Recognition of a bacterial DUF1540 protein by a nanobody

A site made of loops offers a binder a patchwork of exposed backbone, nonpolar side chains and charges. Every polar group buried there gives up water and needs a new partner, while the nonpolar patches call for a matching shape. Here a nanobody meets this problem on a bacterial DUF1540 domain-containing protein. Every structure and binding outcome described is a computational prediction, not a measurement.

Target sequence: MAQTMPKIKVCDVTDCAYNNEKICHAMAITVGDSHPTCDTFTNSSQKAGVSEITGGVGACKVDSCKFNQSLECSAPDIQVTIHKDHACCKTFTER

Starting nanobody: EVQLVESGGGLVQPGGSLRLSCAASGFTFSDYNDAWYRQAPGKGRELVAGIFPYNREFYADSVKGRFTISRDNAKNTLYLQMNSLRPEDTAVYYCAAEVREGDGGPPEPHWGQGTLVTVSS

Here is the predicted structure of the unmutated complex.
Amino acid sequence: MAQTMPKIKVCDVTDCAYNNEKICHAMAITVGDSHPTCDTFTNSSQKAGVSEITGGVGACKVDSCKFNQSLECSAPDIQVTIHKDHACCKTFTER
Amino acid sequence: EVQLVESGGGLVQPGGSLRLSCAASGFTFSDYNDAWYRQAPGKGRELVAGIFPYNREFYADSVKGRFTISRDNAKNTLYLQMNSLRPEDTAVYYCAAEVREGDGGPPEPHWGQGTLVTVSS
């Protein structure tokens, strides 16, 4: 079955420039390598992104996540939330 | 000034091929998300193919194996090679890039004007 880019179902990090009404409008996000942080997070009062679309996971560097397959996320979708004062992938699951 | 200029659209028969080009000026493609989107009549704009950080290439399921995205950094041009075209590929195709504005704010998406691809016998 062909892999698709998983959508960000909800993002709780409303301070992010790409967040509008808990929808991420970045074209794609990158999830960090030692912790599942959203590296695309941008704290700005000016909103950004593509209003017509919901963004997806372009790359995931967290190789300890069971959904990570060569930088590709195999989850059907993900959620982003605030964890320890960072925007983080809530869907992360250790192998 | 940041500009994206698409070319290469046209009328083609089913099974045919087209190569779309997107020339960029005012910035370099290498930094952020670069992608081709399309919008069929009566539908929203959808991602067709992208080159994302860490050289990740993505393709919509409907175009996998038929379309190839590429970038020529020397020419600062993004390409979409479309093979085995089908009538359902008929759409306006848009080149898009996120452009970083130094330290002033978040990367802003920039769009070309669109180039029409019609696949019809």
């Amino acid at each position: 079955m062909a892999q698709t880019m998983p959508k960000i179902k909800v993002c709780d990090v409303t301070d992010c420039a790409y967040n509008n009404e808990k929808i991420c409008h970045a074209m794609a996000i990158t999830v960090g390598d030692s912790h599942p942080t959203c590296d695309t997070f941008t704290n700005s009062s000016q909103k950004a992104g593509v209003s017509e679309i919901t963004g997806g996971v372009g790359a995931c560097k967290v190789d300890s996540c069971k959904f990570n397959q060569s930088l590709e996320c195999s989850a059907p979708d993900i959620q982003v939330t605030i964890h320890k004062d960072h925007a983080c992938c809530k869907t992360f699951t250790e192998r | 000034e940041v500009q994206l200029v698409e070319s290469g659209g046209g009328l083609v028969q089913p099974g045919g091929s087209l190569r779309l080009s997107c020339a960029a000026s005012g910035f370099t493609f290498s930094d952020y998300n670069d992608a081709w989107y399309r919008q069929a009549p009566g539908k929203g704009r959808e991602l067709v193919a992208g080159i994302f950080p860490y050289n990740r290439e993505f393709y919509a399921d409907s175009v996998k194996g038929r379309f190839t995205i590429s970038r020529d950094n020397a020419k600062n041009t993004l390409y979409l090679q479309m093979n085995s075209l089908r009538p359902e590929d008929t759409a306006v195709y848009y080149c898009a890039a996120e452009v970083r504005e130094g330290d002033g704010g978040p990367p802003e998406p920039h769009w070309g004007q669109g180039t029409l691809v019609t696949v019809s016998s």

Numbering is sequential along each chain and follows no antibody scheme. Of the binder's recognition loops, CDR1 starts against target Met27 and Ala28. CDR2 covers a surface including target Met5, Thr30, Lys61 and Glu72, while CDR3 and the framework reach the stretch from target Thr42 to Ile53.

1. R56Y+E57K is predicted to bind better than the start and becomes the current lead. Binder Tyr56 gives up arginine's salt bridge to target Glu72 and lies against Gly58, Ala59 and Glu72. Position 57 makes no lasting contact before or after, and this design cannot separate the mutations' effects.

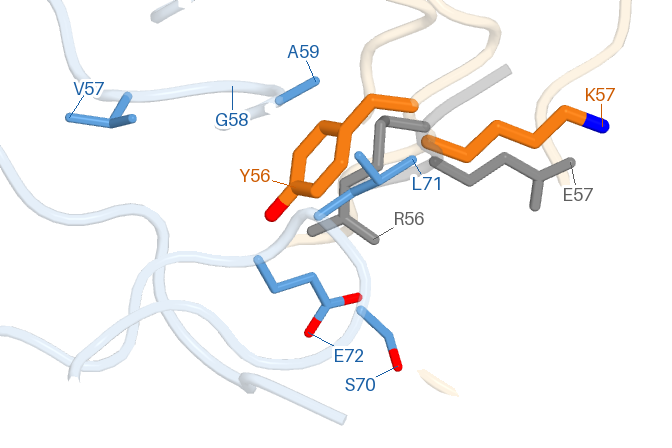
R56Y+E57K near target Gly58, Ala59 and Glu72, with old side chains gray, new ones orange and target residues blue. In every panel, a dashed line is a polar contact in that particular model; the text goes by what most predictions agree on, which may be fewer bonds.

2. F58I is expected to hurt greatly. Binder Phe58 rests on target Thr4 and Met5, whereas isoleucine yields no reliable binding geometry. A branched side chain may be a poor substitute for the flat ring.

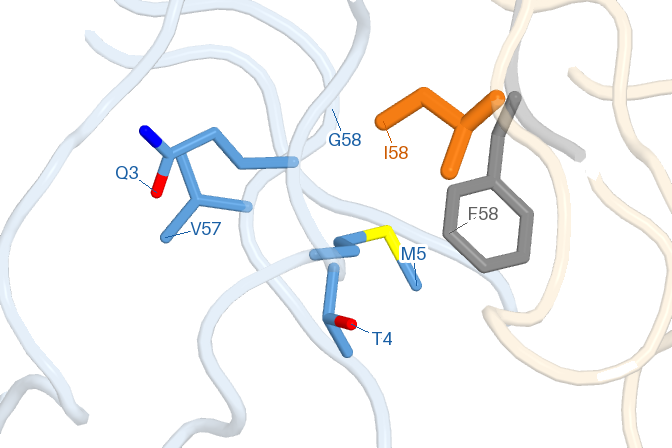
F58I beside target Thr4 and Met5.

3. Y54L is predicted to be neutral and is not kept. Binder Leu54 still touches target Ala59 and Lys61 but lacks tyrosine's Thr30 contact and hydrogen bond to Lys61. Packing therefore seems to matter more here than that bond.

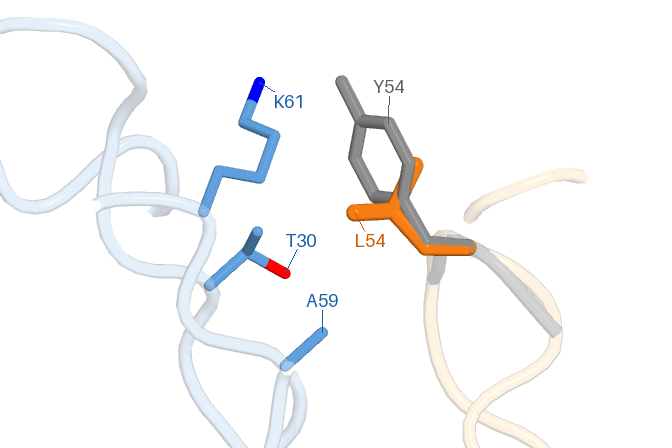
Y54L with target Thr30, Ala59 and Lys61.

4. E98M is computed to be highly unfavorable. Binder Glu98 hydrogen-bonds to the backbone of target Met27, and with methionine no convincing complex forms. That backbone probably needs a polar partner.

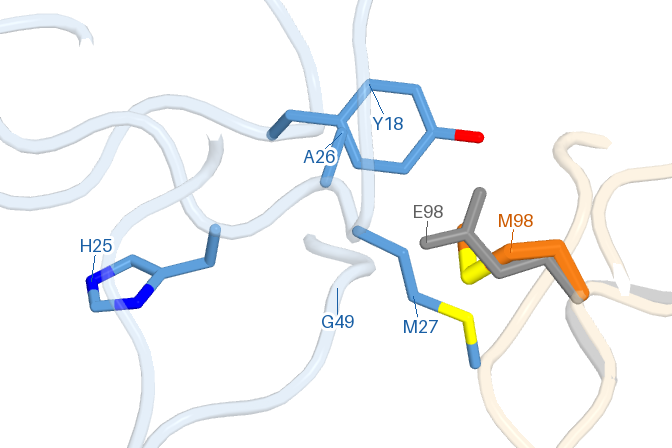
E98M, overlaid on the earlier pose, near target Tyr18 and Met27.

5. F52N is predicted to be strongly deleterious. The ring of binder Phe52 covers target Met5 and Ala28, and asparagine leaves the nanobody's placement uncertain. A small amide is presumably poor cover for this nonpolar patch.

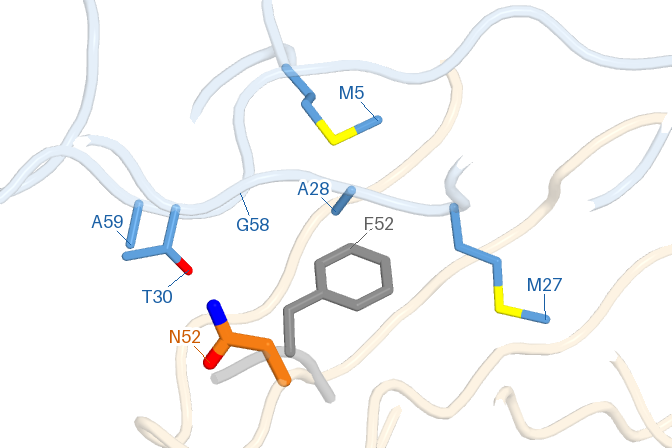
F52N near target Met5, Met27 and Ala28.

6. P109V is expected to help and joins the current lead. In CDR3, Val109 keeps proline's contacts with target Gly49 and Val50 and adds Met27, which binder Phe52 now also reaches. Better enclosure of the methionine may explain the gain.

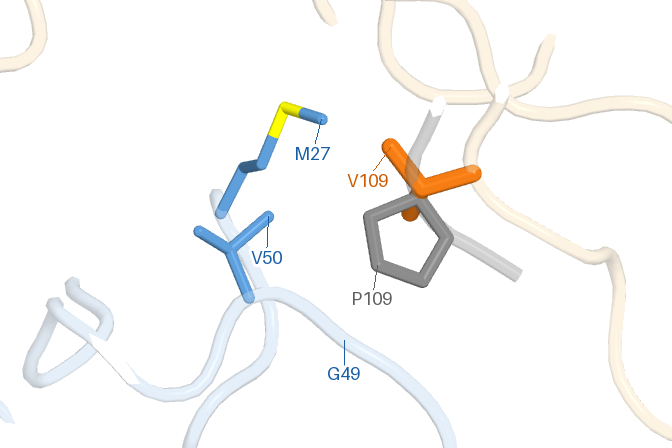
P109V with target Met27, Gly49 and Val50.

7. F52N+Y56R+K57T+E98D is predicted to bind worse. Binder Asn52 and Arg56 hydrogen-bond to the target's Gly58 backbone, Arg56 pairs with target Glu72, and Asp98 bonds to target Tyr18, while Thr57 stays free. These polar gains apparently fail to repay the lost aromatic packing on target Met5, Met27 and Ala28.

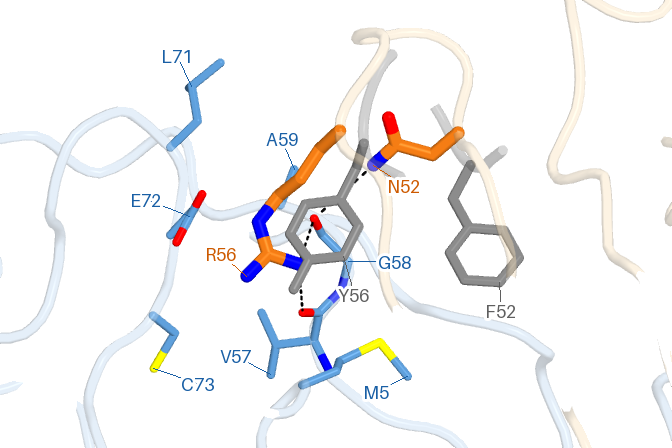
F52N and Y56R near target Met5, Gly58 and Glu72.

8. N33F+F52Y+Y54Q+F58Q is computed to be very unfavorable. It removes binder Asn33, which hydrogen-bonds to the target's Ala28 backbone, and alters the rings facing target Met5 and Lys61. No dependable pose emerges, and no single mutation can be blamed.

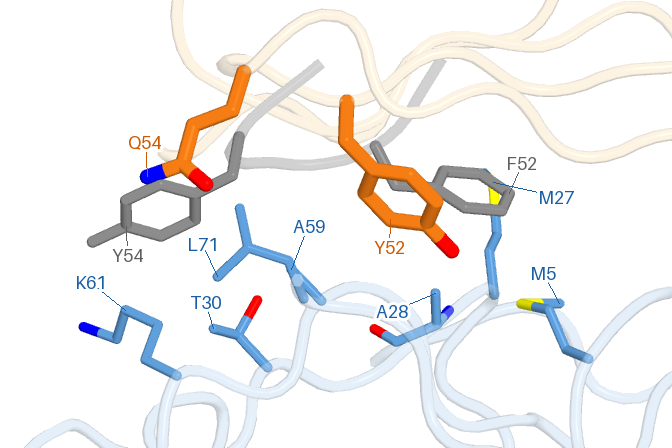
F52Y and Y54Q, overlaid on the earlier pose, near target Met5, Ala28 and Lys61.

9. N33Q+A35G+F52A+Y56W is expected to hurt. Binder Gln33 bonds to the target backbone and position 35 still grazes target Met27, but Ala52 loses the ring's contacts. The nanobody shifts, with its Trp56 settling on target Thr30, Ala59 and Lys61 at the expense of its Tyr54.

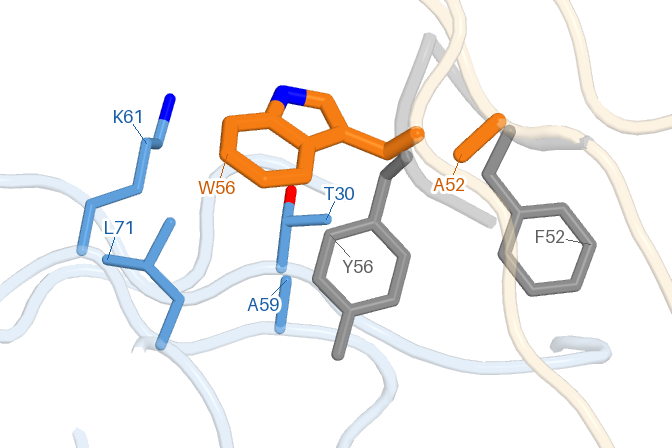
F52A and Y56W near target Thr30, Ala59 and Lys61, with the old binder overlaid on the new pose.

10. Y59V is predicted to be beneficial and is carried forward. Binder Tyr59 has no stable contact, whereas valine meets target Ala2. Nearby, binder Tyr56 reaches target Gln3, and binder Lys57 forms a main-chain hydrogen bond with it. The smaller residue may let the target's N-terminus lie along CDR2.

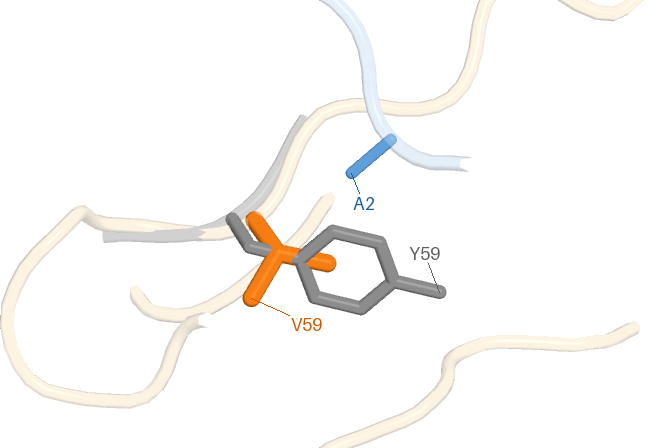
Y59V beside target Ala2.

11. F52W is predicted to bind far worse. Binder Trp52 retains target Met5, Met27 and Ala28 and adds Gly58. However, binder Tyr54 leaves target Ala59, and binder Tyr56 loses a hydrogen bond to the target's Thr4 backbone. The larger ring seems to disturb its neighbors.

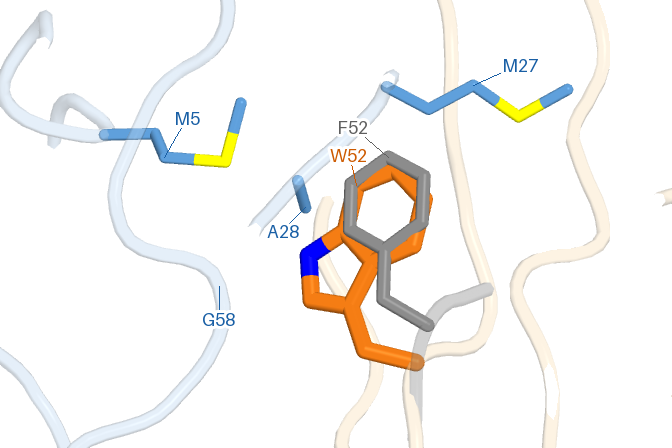
F52W with target Met5, Met27, Ala28 and Gly58.

12. The reversion Y56R is computed to be strongly unfavorable. Arginine restores the salt bridge to target Glu72 but surrenders tyrosine's contacts with Gln3 and Thr4, and binder Lys57 loses its main-chain bond. Holding the target's N-terminus appears to be worth more than the charge pair.

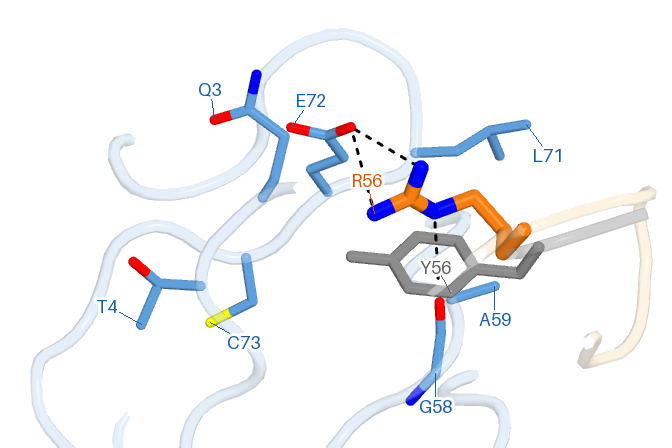
Y56R near target Gln3, Thr4, Gly58 and Glu72.

13. F52R is expected to hurt severely. The packing of binder Phe52 on target Met5, Met27 and Ala28 gives way to an ill-defined complex, plausibly because burying a charge on this patch is costly.

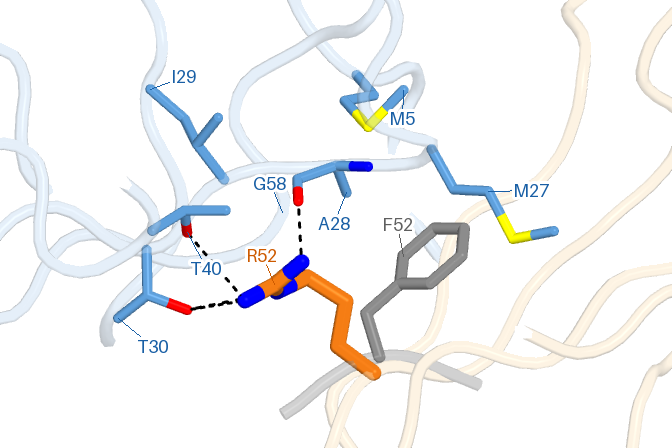
F52R near target Met5, Met27 and Ala28.

14. F52N+N55G+Y56R+E98L is predicted to be highly deleterious. Binder Asn55 and Glu98 only brush the target in the current lead, while Phe52 and Tyr56 pack broadly. The design finds no credible pose, consistent with the separate results for F52N and Y56R.

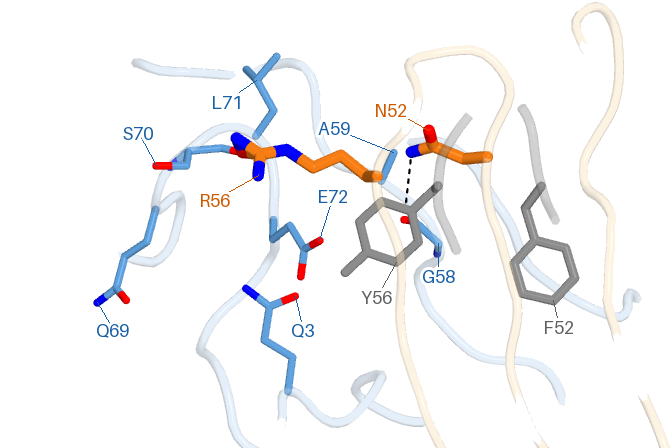
F52N and Y56R near target Gln3, Gly58 and Glu72.

15. Y56S+F58H is computed to be unfavorable. Both new binder residues hydrogen-bond to the target backbone, and His58 stays on target Met5. Serine, however, retains only target Gly58 from tyrosine's footprint, and binder Lys57 loses its bond to target Gln3. Added hydrogen bonds again seem insufficient to replace a ring.

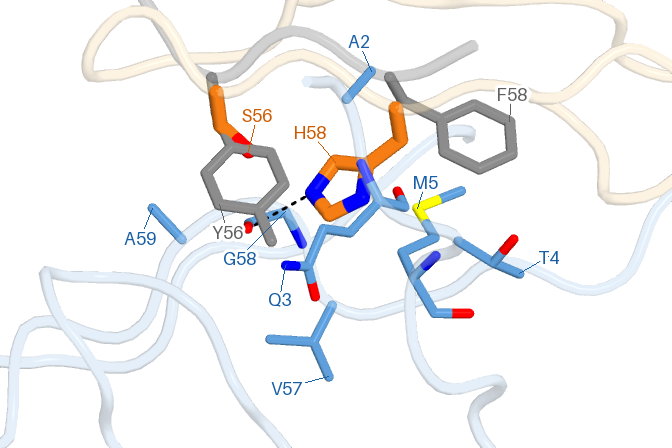
Y56S+F58H near target Gln3, Met5 and Gly58.

16. N55G+F58Y is predicted to bind much worse. Binder position 55 loses a glancing contact with target Gln3, and Tyr58 sits on target Met5 as phenylalanine does. The contacts do not explain the drop.

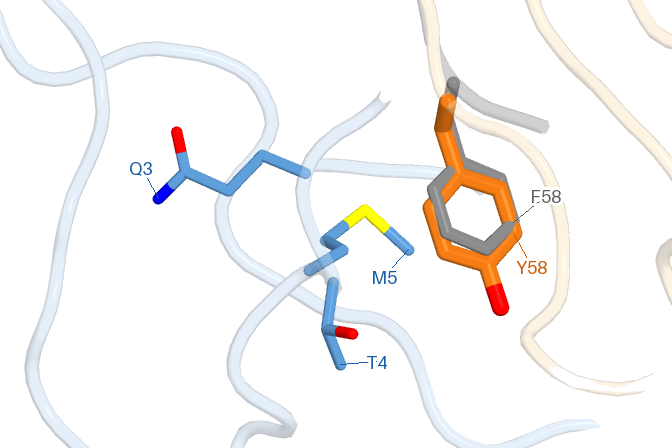
F58Y beside target Gln3, Thr4 and Met5.

17. S30D+P53E+F58Y+E98D is computed to be favorable and becomes the current lead. Where their predecessors only skim the surface, binder Glu53 and Asp98 hydrogen-bond to target Thr30 and Tyr18, respectively. Binder Tyr58 stays on target Met5, and position 30 remains out of contact. In CDR3, Arg100 gains bonds to target Thr40 and Thr42 and Pro107 meets target Tyr18, while Pro106 loses contacts. The gain may come from adding polar contacts with the aromatic core intact, though no mutation is isolated.

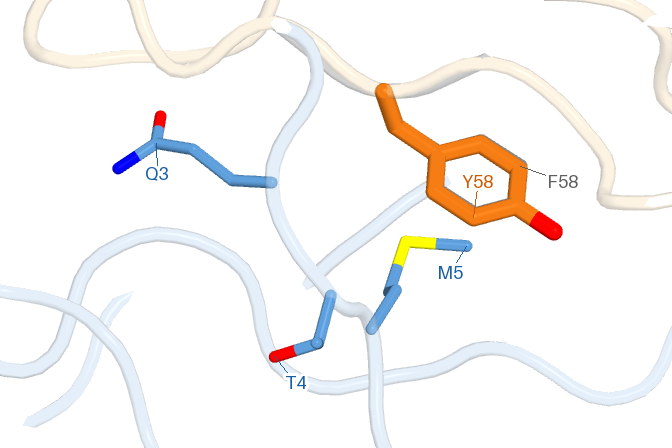
F58Y with target Gln3, Thr4 and Met5.

18. Y54N+A97G is expected to hurt greatly. Binder Asn54 keeps target Ala59 but loses Thr30 and Lys61, while position 97 still only grazes target Met27. Binder Lys57 also loses its main-chain bond. Reduced packing is a likely cause, although glycine's flexibility could contribute.

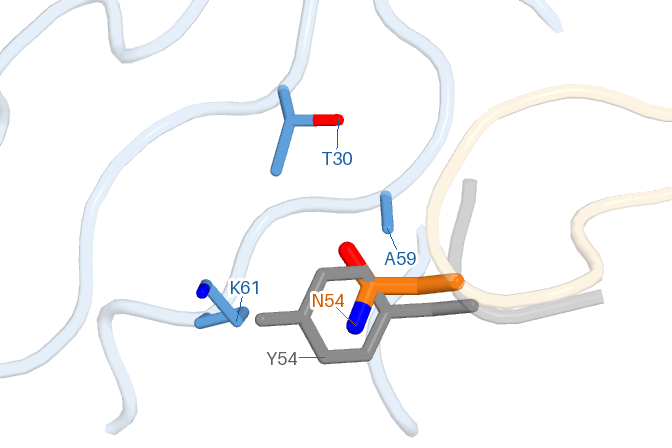
Y54N with target Thr30, Ala59 and Lys61.

19. Y54D is predicted to be strongly deleterious. Binder Asp54 forms a salt bridge with target Lys61 but abandons Thr30 and Ala59, and the binder loses contacts with target Ala2 and Gln3. Since leucine is tolerated in an earlier design, this position seems to need nonpolar bulk more than complementary charge.

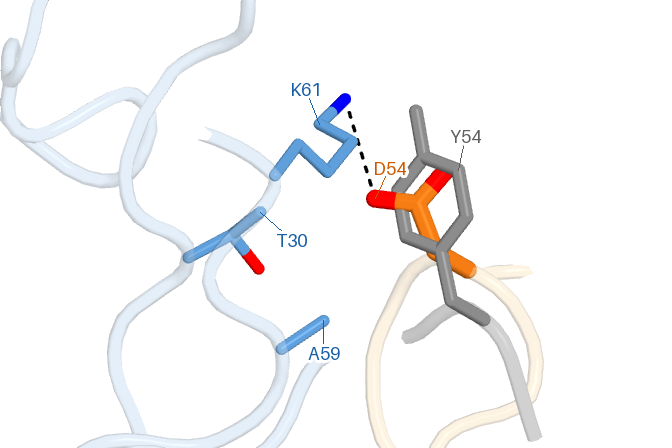
Y54D with target Thr30, Ala59 and Lys61.

Design 17 is the best overall. It has a confidently modelled interface and is predicted to bind far better than the start, from which it differs by S30D+P53E+R56Y+E57K+F58Y+Y59V+E98D+P109V.

Final sequence: EVQLVESGGGLVQPGGSLRLSCAASGFTFDDYNDAWYRQAPGKGRELVAGIFEYNYKYVADSVKGRFTISRDNAKNTLYLQMNSLRPEDTAVYYCAADVREGDGGPPEVHWGQGTLVTVSS

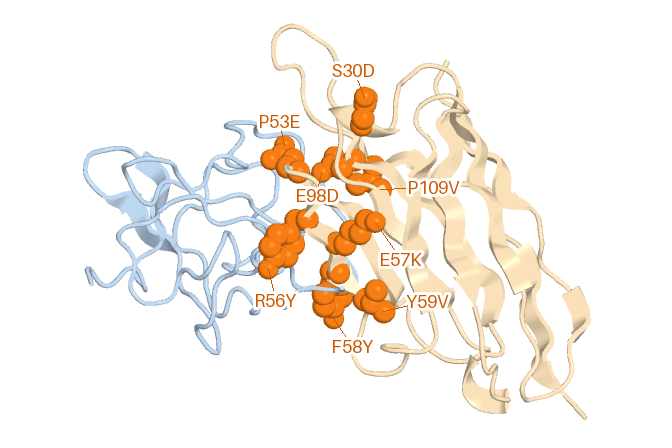
The final complex, with the target pale blue, the binder pale orange and side chains that differ from the start as orange spheres.

For this target, the predictions favor a closely fitted aromatic CDR2. Binder Phe52 covers target Met5, Met27 and Ala28, and every design that replaces it fares worse. Binder position 54 suits tyrosine or leucine against target Ala59 and Lys61, and position 58 suits phenylalanine or, in some settings, tyrosine against target Met5. The binder's Tyr56, Val59 and Lys57 backbone hold the target's N-terminus.

Around this core, the predictions favor binder Val109 on target Gly49 and Val50, together with polar partners: binder Asn33 for the target's Ala28 backbone and, tentatively, binder Glu53 and Asp98 for target Thr30 and Tyr18. They disfavor a nonpolar residue at binder position 98, a larger ring at 52, and trading the packing at 52, 54 or 56 for a hydrogen bond or salt bridge.